Reading a minibinder interface on a plant thiol reductase

The starting design is a 69-residue minibinder that lays two helices against gamma-interferon-inducible lysosomal thiol reductase from a flowering plant. Nothing here is measured: all structures and effects come from computer prediction.

Target: MGADRRAPLLFLLTLALFSAAASARYLQRGSSSGKVSLALYYETLCPYCSNFIVNYLHKLFEDDQLMDIVDLKLVPYGNAKISQNGTVVCQHGKWECVLNKVEACSIDALPSPKKQFDFIYCVEDFVYKYQYSEWAQCFNKVGVDPKPIMDCYNSQRGEELILKYAAETGALQPPHKYVPWVTVNGKPLYDDYQNFLAYICKAYKGSNPPGTCAGISLKNPARTGGNSELDTSPREADTSSINTKLATSAI

Starting design: MSKKQFRKEIEKEIKRGEKAVEEAIEQLGKNGPDDPETEEVKKALREIMKEQKKEMLNEASFLERFFRR

A model of the two together, with the target as the first chain:
């Protein structure tokens, strides 16, 4: 007789606690869940990655309201491989490994997303122009101290960052098929990645959408930059020859 | 573009890269003390450019076969 009365009461108490916890998570989610996750998985010498950064991704930083609603993650590794002796082998050769690590170290050493992007944009603009040997000019052009970036590069920290990005790239679900690989809230954009702002605007559920979102539509990407093949969300699979890509992309 | 023009453009780009490294090294010298850590950074930048030049010249030898004589 006593067990029957205790069991209903205990059951009701657990239901009440569960409801309160669910309500707390909902209220907490509504007060803290406003940002859209944007991730770019790339490699520094891929011309399609540099094109995306220079001609598309920069638009994110031209509107402070967009930057207020986006958590940007840049993952320099791309189609690199780790050989059996632990050496990183980059798709576009040694200089991709060098610049992947330089950009990884800039993300690690620079104090704000804006400074990190300005440096990476500068380097990738040189890559886009087939002037990647001039990348070191970006320290002065962006107004950043070379020392913390190069200390990271020249130390075990730089290697640890690349291995971290290798693990992050390797953990992608679904696995990336090519670079640039762009995700919004973890969902890949595939060959529509140049339209990333529309996906951000659709995904944002907060109370203060950026003004630029009012004019953006998923079905009408604003890609009218002429008839260049670089304007059609091009991509590079890990089986592509580095030399063949460079030869066909010669400016 | 002729092979000769291609080779000339690669050499110009290498020189621009070398200049960019030396400008970064000058920035380090103006803003920091001449300590061993700063000297190691200067050395690293020069080694990067030295290896980059080597690889650019190797790549140029391969790529020039796609240009007219």
């Amino acid at each position: 007789m006593g067990a029957d009365r205790r069991a209903p009461l205990l059951f009701l108490l657990t239901l009440a606690l569960f409801s309160a916890a669910a309500s707390a998570r909902y209220l907490q989610r509504g007060s803290s869940s406003g940002k859209v996750s944007l991730a770019l998985y790339y490699e520094t010498l891929c011309p399609y990655c540099s094109n995306f950064i220079v001609n598309y991704l920069h638009k994110l930083f031209e509107d402070d309201q967009l930057m207020d609603i986006v958590d940007l993650k840049l993952v320099p590794y791309g189609n690199a491989k780790i050989s059996q002796n632990g050496t990183v082998v980059c798709q576009h050769g040694k200089w991709e490994c060098v610049l992947n690590k330089v950009e990884a170290c800039s993300i690690d050493a620079l104090p704000s997303p804006k400074k990190q992007f300005d440096f990476i944009y500068c380097v990738e603009d040189f890559v886009y122009k087939y002037q990647y040997s001039e990348w070191a000019q970006c320290f002065n052009k962006v107004g950043v101290d070379p020392k913390p970036i190069m200390d990271c590069y020249n130390s075990q920290r730089g290697e640890e960052l690349i291995l971290k990005y290798a693990a992050e790239t390797g953990a992608l679900q679904p696995p990336h098929k090519y670079v640039p690989w762009v995700t919004v809230n973890g969902k890949p954009l595939y060959d529509d990645y140049q339209n990333f702002l529309a996906y951000i605007c659709k995904a944002y559920k907060g109370s203060n959408p950026p003004g630029t979102c009012a004019g953006i539509s998923l079905k009408n990407p604003a890609r009218t930059g002429g008839n260049s093949e670089l304007d059609t969300s091009p991509r590079e699979a890990d089986t592509s020859s580095i030399n063949t890509k460079l030869a066909t992309s010669a400016i | 573009m002729s092979k000769k023009q291609f080779r000339k453009e690669i050499e110009k780009e290498i020189k621009r890269g070398e200049k960019a490294v030396e400008e970064a090294i000058e920035q380090l010298g103006k803003n920091g003390p001449d300590d061993p850590e700063t000297e190691e950074v200067k050395k690293a930048l020069r080694e990067i450019m030295k290896e980059q030049k080597k690889e650019m010249l190797n790549e140029a030898s391969f790529l020039e076969r796609f240009f007219r004589r």

Binder residues run from 1 to 69, and every higher number below belongs to the target. Helix 1 runs past target Glu134, Phe139 and Pro146. Helix 2 sets Leu45 and Ile48 against a hydrophobic patch formed by target Trp95, Trp135, Met150 and Tyr153. Each mutant is built on the running best and compared with it.

1. Should Ala20 to Gly with Ala44 to Ser be avoided? Prediction: No, binding improves. On helix 2, Ser44 hydrogen-bonds to target Asn154, which alanine only grazed. On helix 1, Gly20 gives up packing on Glu134, Ala136 and Gln137, while Arg16 gains a salt bridge to Glu134. The new polar contacts may explain the gain. Both swaps enter the running best.

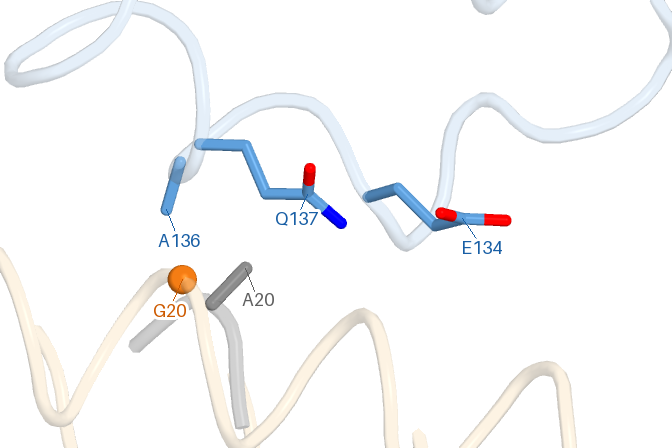
Ala20 to Gly by target Glu134, Ala136 and Gln137, with old side chains gray, new ones orange and target residues blue. Dashes in these pictures mark polar contacts in a single prediction; the description keeps to bonds found in a majority of the models.

2. Should I expect Arg16 to Tyr with Glu23 to Thr to boost binding? Prediction: No, expect a steep decline. Position 16 trades its Glu134 salt bridge for contacts with Tyr130 and Tyr132. Position 23 moves from near Asn140 to Ser133 and Glu134, and Gln27 loses Val144 and Pro146, suggesting that helix 1 has slipped.

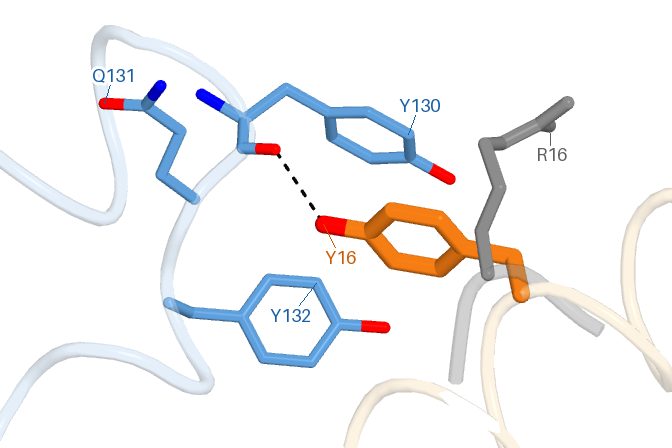
Arg16 to Tyr by target Tyr130, Gln131 and Tyr132, with the old binder laid onto the new pose.

3. What is the expected outcome of Arg16 to Tyr with Leu28 to Lys? Prediction: Binding is likely much impaired. Tyr16 stays on Glu134 but cannot pair with its charge. Lys28, late in helix 1, gains a salt bridge to Asp145 but loses leucine's packing on Pro146. Either loss could be responsible.

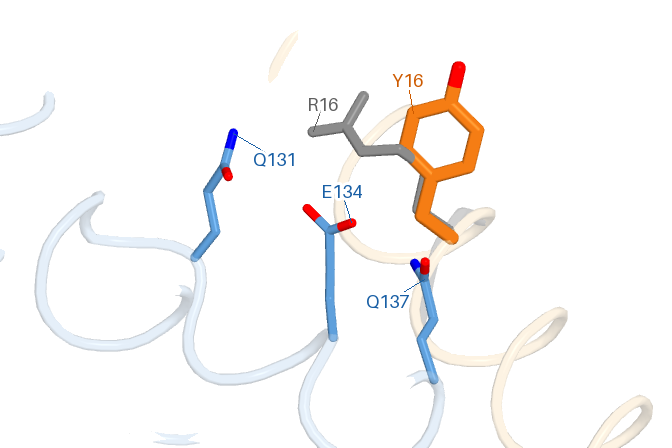
Arg16 to Tyr by target Gln131, Glu134 and Gln137.

4. Should Gly20 to Met with Asp35 to Glu be avoided? Prediction: Yes, binding drops sharply, and the binder has no reliable placement. Gly20 lay close to Ala136 and Gln137, so methionine may not fit. The loop residue Asp35 only brushed Lys147, though its swap cannot be cleared.

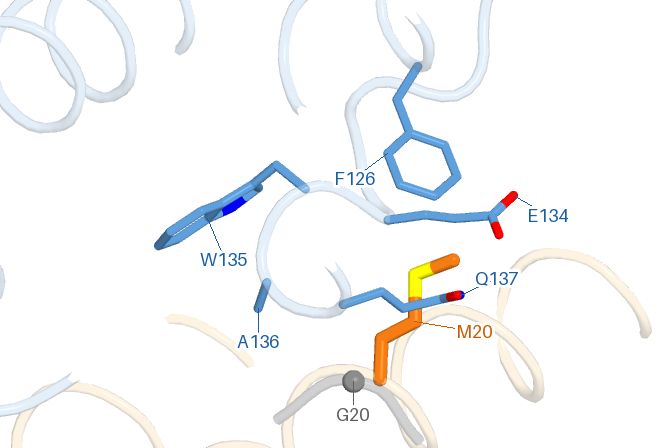
Gly20 to Met, overlaid on the earlier pose, by target Glu134, Trp135, Ala136 and Gln137.

5. Should I expect Glu13 to Leu, Val41 to Ile, Leu45 to Asn and Glu51 to Asp to boost binding? Prediction: No, expect a large decline, with no dependable pose. Leu45 rested on Trp135 and Met150, where polar asparagine is probably a poor match. Leucine also cannot supply Glu13's hydrogen bond to Ser133, so the cause is uncertain.

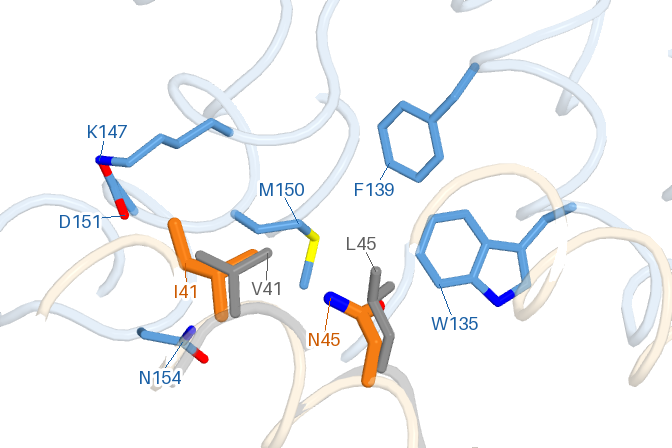
Leu45 to Asn and Val41 to Ile, overlaid on the earlier pose, by target Trp135, Phe139 and Met150.

6. How is Glu51 to Asp with Leu63 to Lys expected to compare with the running best? Prediction: Binding is likely comparable. The shorter Asp51 keeps Trp95 but loses the Lys94 salt bridge. Lys63, late in helix 2, leaves Ala250 and only skims Thr244. Neither lost contact seems essential, and the running best stands.

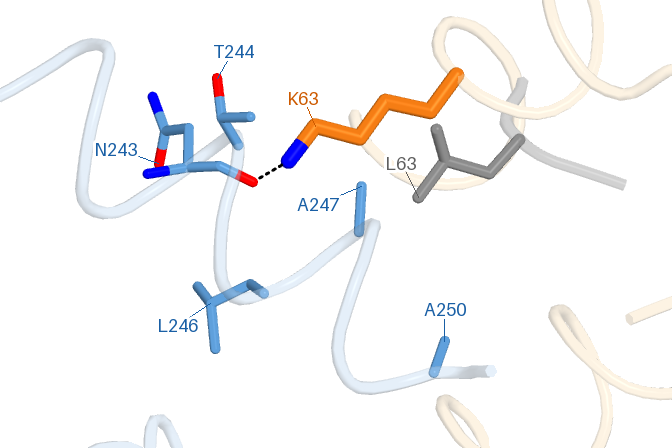
Leu63 to Lys by target Thr244, Ala247 and Ala250.

7. Should Arg16 to Ser with Gly17 to Leu be avoided? Prediction: Yes, binding falls steeply. Ser16 hydrogen-bonds to Glu134 but offers no countercharge. Leu17 adds bulk without useful packing, while Glu13 loses Ser133 and Leu45 loses Trp135, perhaps because the helices sit differently.

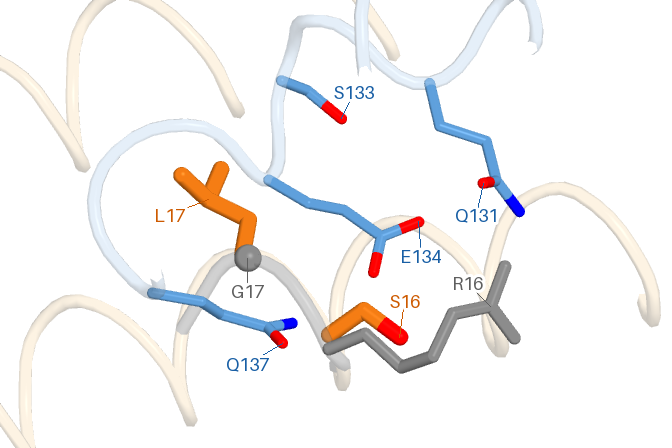
Arg16 to Ser and Gly17 to Leu by target Ser133, Glu134 and Gln137.

8. Should I expect Gly32 to Tyr with Val41 to Ala to boost binding? Prediction: Yes, a boost is likely. Gly32, in the loop between the helices, had no lasting contact. Tyrosine lies against Asp145 and Lys147 and hydrogen-bonds to Asp145, plausibly extending the interface. The smaller Ala41 still reaches Met150. Both swaps are carried forward.

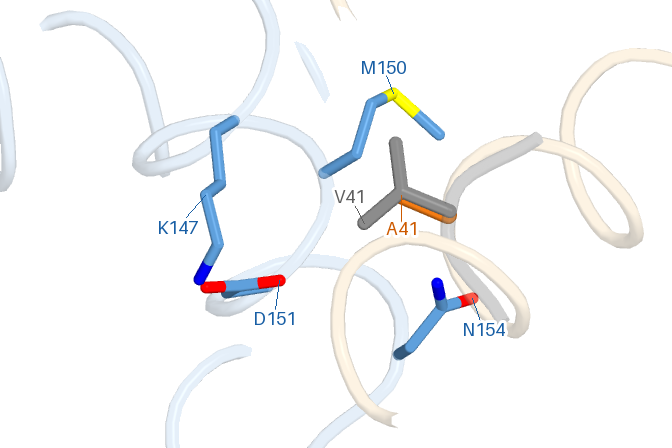
Val41 to Ala by target Lys147, Met150, Asp151 and Asn154.

9. What is the expected outcome of Leu28 to Glu with Ala41 to Val? Prediction: Binding is likely severely impaired, and no pose is trustworthy. Val41 was accommodated earlier, so suspicion falls on Glu28. It puts a negative charge near Asp145, where leucine packed against Pro146 and Lys147.

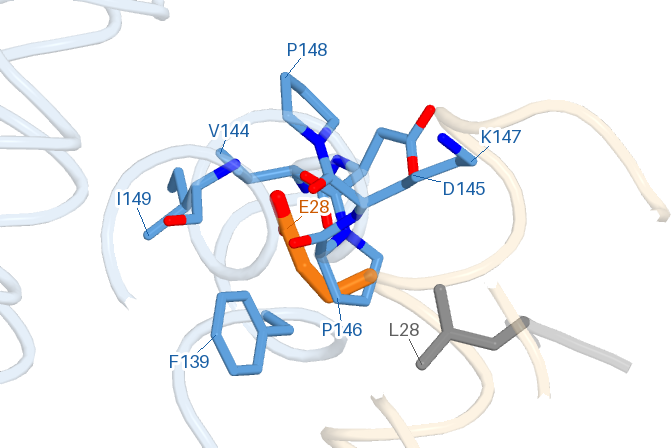
Leu28 to Glu, overlaid on the earlier pose, by target Asp145, Pro146 and Lys147.

10. Should Glu13 to Asp, Arg16 to Leu, Glu23 to Ser and Glu59 to Asp be avoided together? Prediction: Yes, binding drops. Asp13 loses its packing and its Ser133 hydrogen bond yet stays near the like-charged Glu134. Leu16 cannot form the salt bridge, Asp59 loses Asn243, and Ser23 remains marginal. These lost polar contacts may add up.

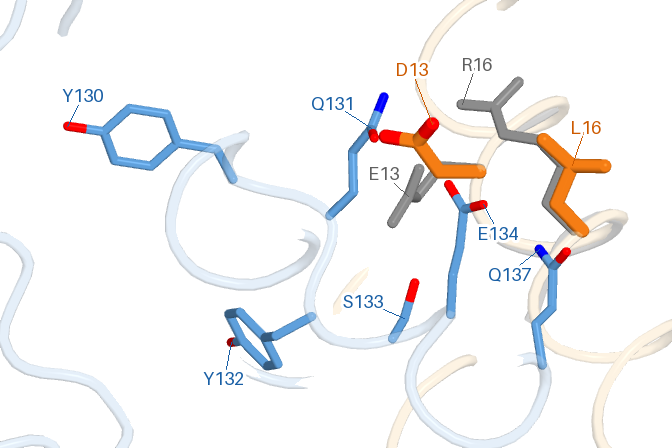
Glu13 to Asp and Arg16 to Leu by target Gln131, Ser133 and Glu134.

11. Should I expect Gln27 to Pro, Glu51 to Gln, Met56 to Tyr and Glu59 to Asp to boost binding? Prediction: No, expect a major decline. Pro27 loses contact with Pro146 and may distort helix 1, since proline lacks a backbone hydrogen-bond donor. Gln51 drops the Lys94 salt bridge, Tyr56 adds contact with Tyr132, and Asp59 touches Asn243 without hydrogen bonding. Proline is the likeliest cause, though it is not tested alone.

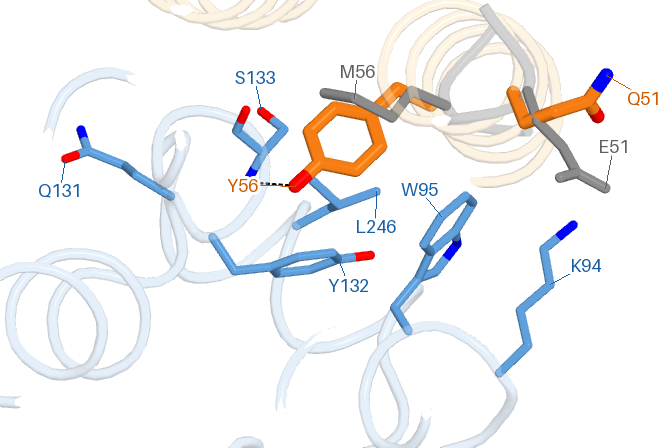
Met56 to Tyr and Glu51 to Gln by target Lys94, Trp95, Tyr132 and Ser133.

12. How is Leu28 to Val with Leu45 to Phe expected to compare with the running best? Prediction: Binding is likely far weaker. Val28 keeps leucine's partners, and Phe45 adds Phe139 and Tyr153 to Trp135 and Met150, so these contacts do not explain the fall. Ile48 shifts from Trp135 to Trp95, hinting that the ring crowds the patch.

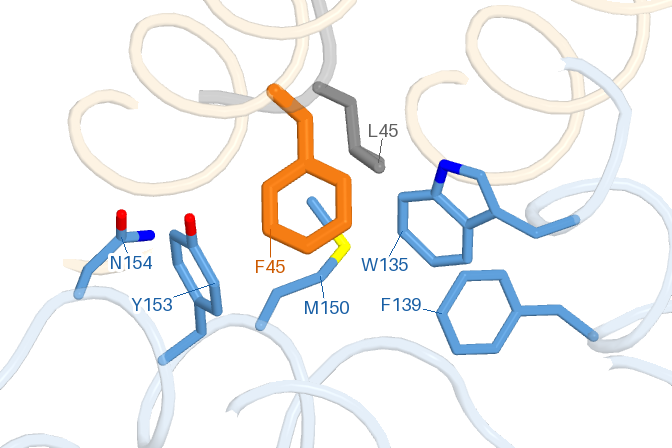
Leu45 to Phe by target Trp135, Phe139, Met150 and Tyr153.

13. Should Glu9 to Lys, Glu13 to Arg, Arg16 to Lys and Gln52 to Met be avoided together? Prediction: No, they boost binding. Arg13 removes a negative charge beside Glu134 and hydrogen-bonds to Ser249 and the Tyr130 backbone. Lys16 stays against Glu134, though without a salt bridge, and Lys9 just reaches Ala250. Nonpolar Met52 adds Tyr132 and Trp135 to glutamine's contacts with Trp95 and Ser133. Better charge matching and fuller packing may both help. All four swaps join the running best.

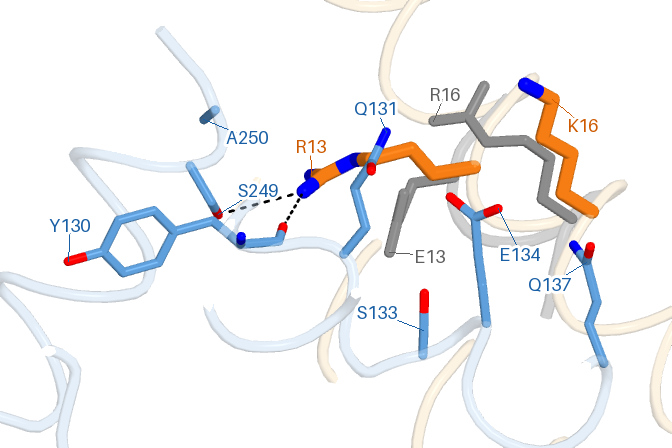
Glu13 to Arg and Arg16 to Lys by target Tyr130, Gln131, Glu134 and Ser249.

14. Should I expect Phe6 to Thr, Tyr32 to Gly, Glu51 to Ala and Met52 to Ala to boost binding? Prediction: No, expect a sharp decline. Thr6 loses Ala250, Gly32 loses Asp145 and Lys147, and both alanines keep only Trp95. Shrinking four side chains probably strips away too much contact surface.

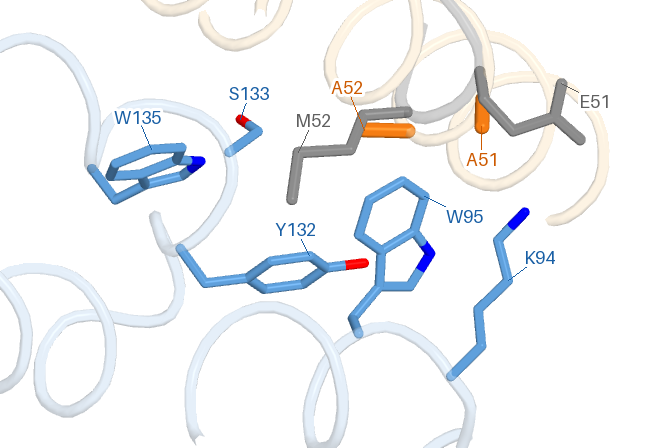
Met52 to Ala and Glu51 to Ala by target Lys94, Trp95, Tyr132 and Trp135.

15. What is the expected outcome of Arg13 to Gln with Gly20 to Ala? Prediction: Binding is likely about the same. Gln13 keeps Gln131 but loses arginine's hydrogen bonds, while Ala20 packs on Ala136 and Gln137. The changes may offset each other, or both may matter little. Neither is kept.

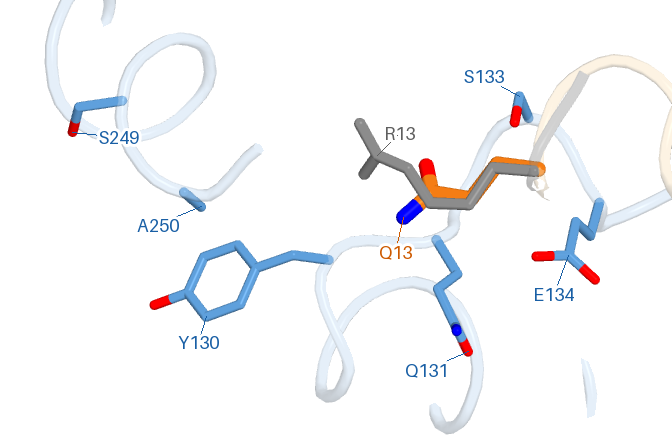
Arg13 to Gln by target Tyr130, Gln131 and Ser249.

16. Should Glu23 to Trp with Glu51 to Arg be avoided? Prediction: Not necessarily; the pair is neutral. Trp23 gains packing on Phe139 and Asn140, while Gln27 loses Pro146. Arg51 gives up the Lys94 salt bridge but keeps Trp95, again suggesting that this bridge is dispensable. The running best is unchanged.

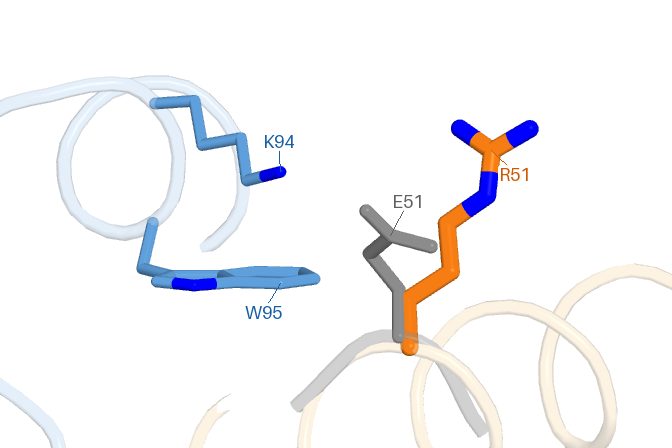
Glu51 to Arg by target Lys94 and Trp95.

The overall best is mutant 13, which includes the swaps from mutants 1 and 8. It is predicted to bind far better than the start, with a confidently modelled interface.

Final design: MSKKQFRKKIEKRIKKGEKGVEEAIEQLGKNYPDDPETEEAKKSLREIMKEMKKEMLNEASFLERFFRR

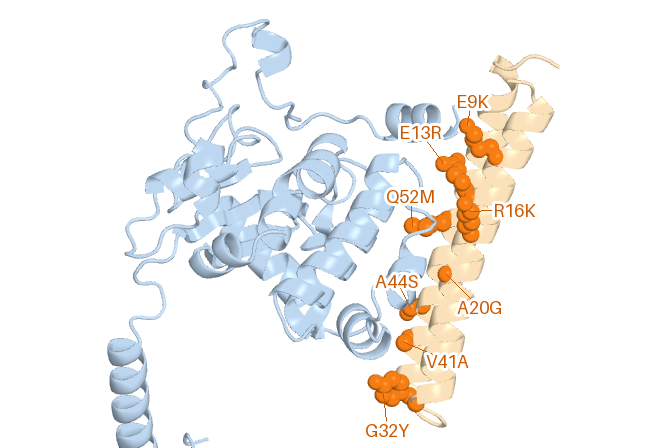
The final complex, with the target pale blue, the binder pale orange and side chains that differ from the start as orange spheres.

What does this target want from a binder? Because swaps come in groups, each preference is an inference. The predictions favor aliphatic side chains on the Trp95, Trp135 and Met150 patch: Leu45, Ile48 and Met52, with a small Ala41 alongside. They favor Leu28 against Pro146, Tyr32 over Asp145 and Lys147, and Ser44 bonding to Asn154. Near Glu134, they favor arginine or lysine at 16, arginine or glutamine at 13, and glycine or alanine at 20. Positions 51 and 63 appear more forgiving, as does tryptophan at 23.

The predictions argue against an uncharged residue at 16, bulk at 17 or 20, proline at 27, lysine, glutamate or valine at 28, asparagine or phenylalanine at 45, and shrinking several contact residues at once.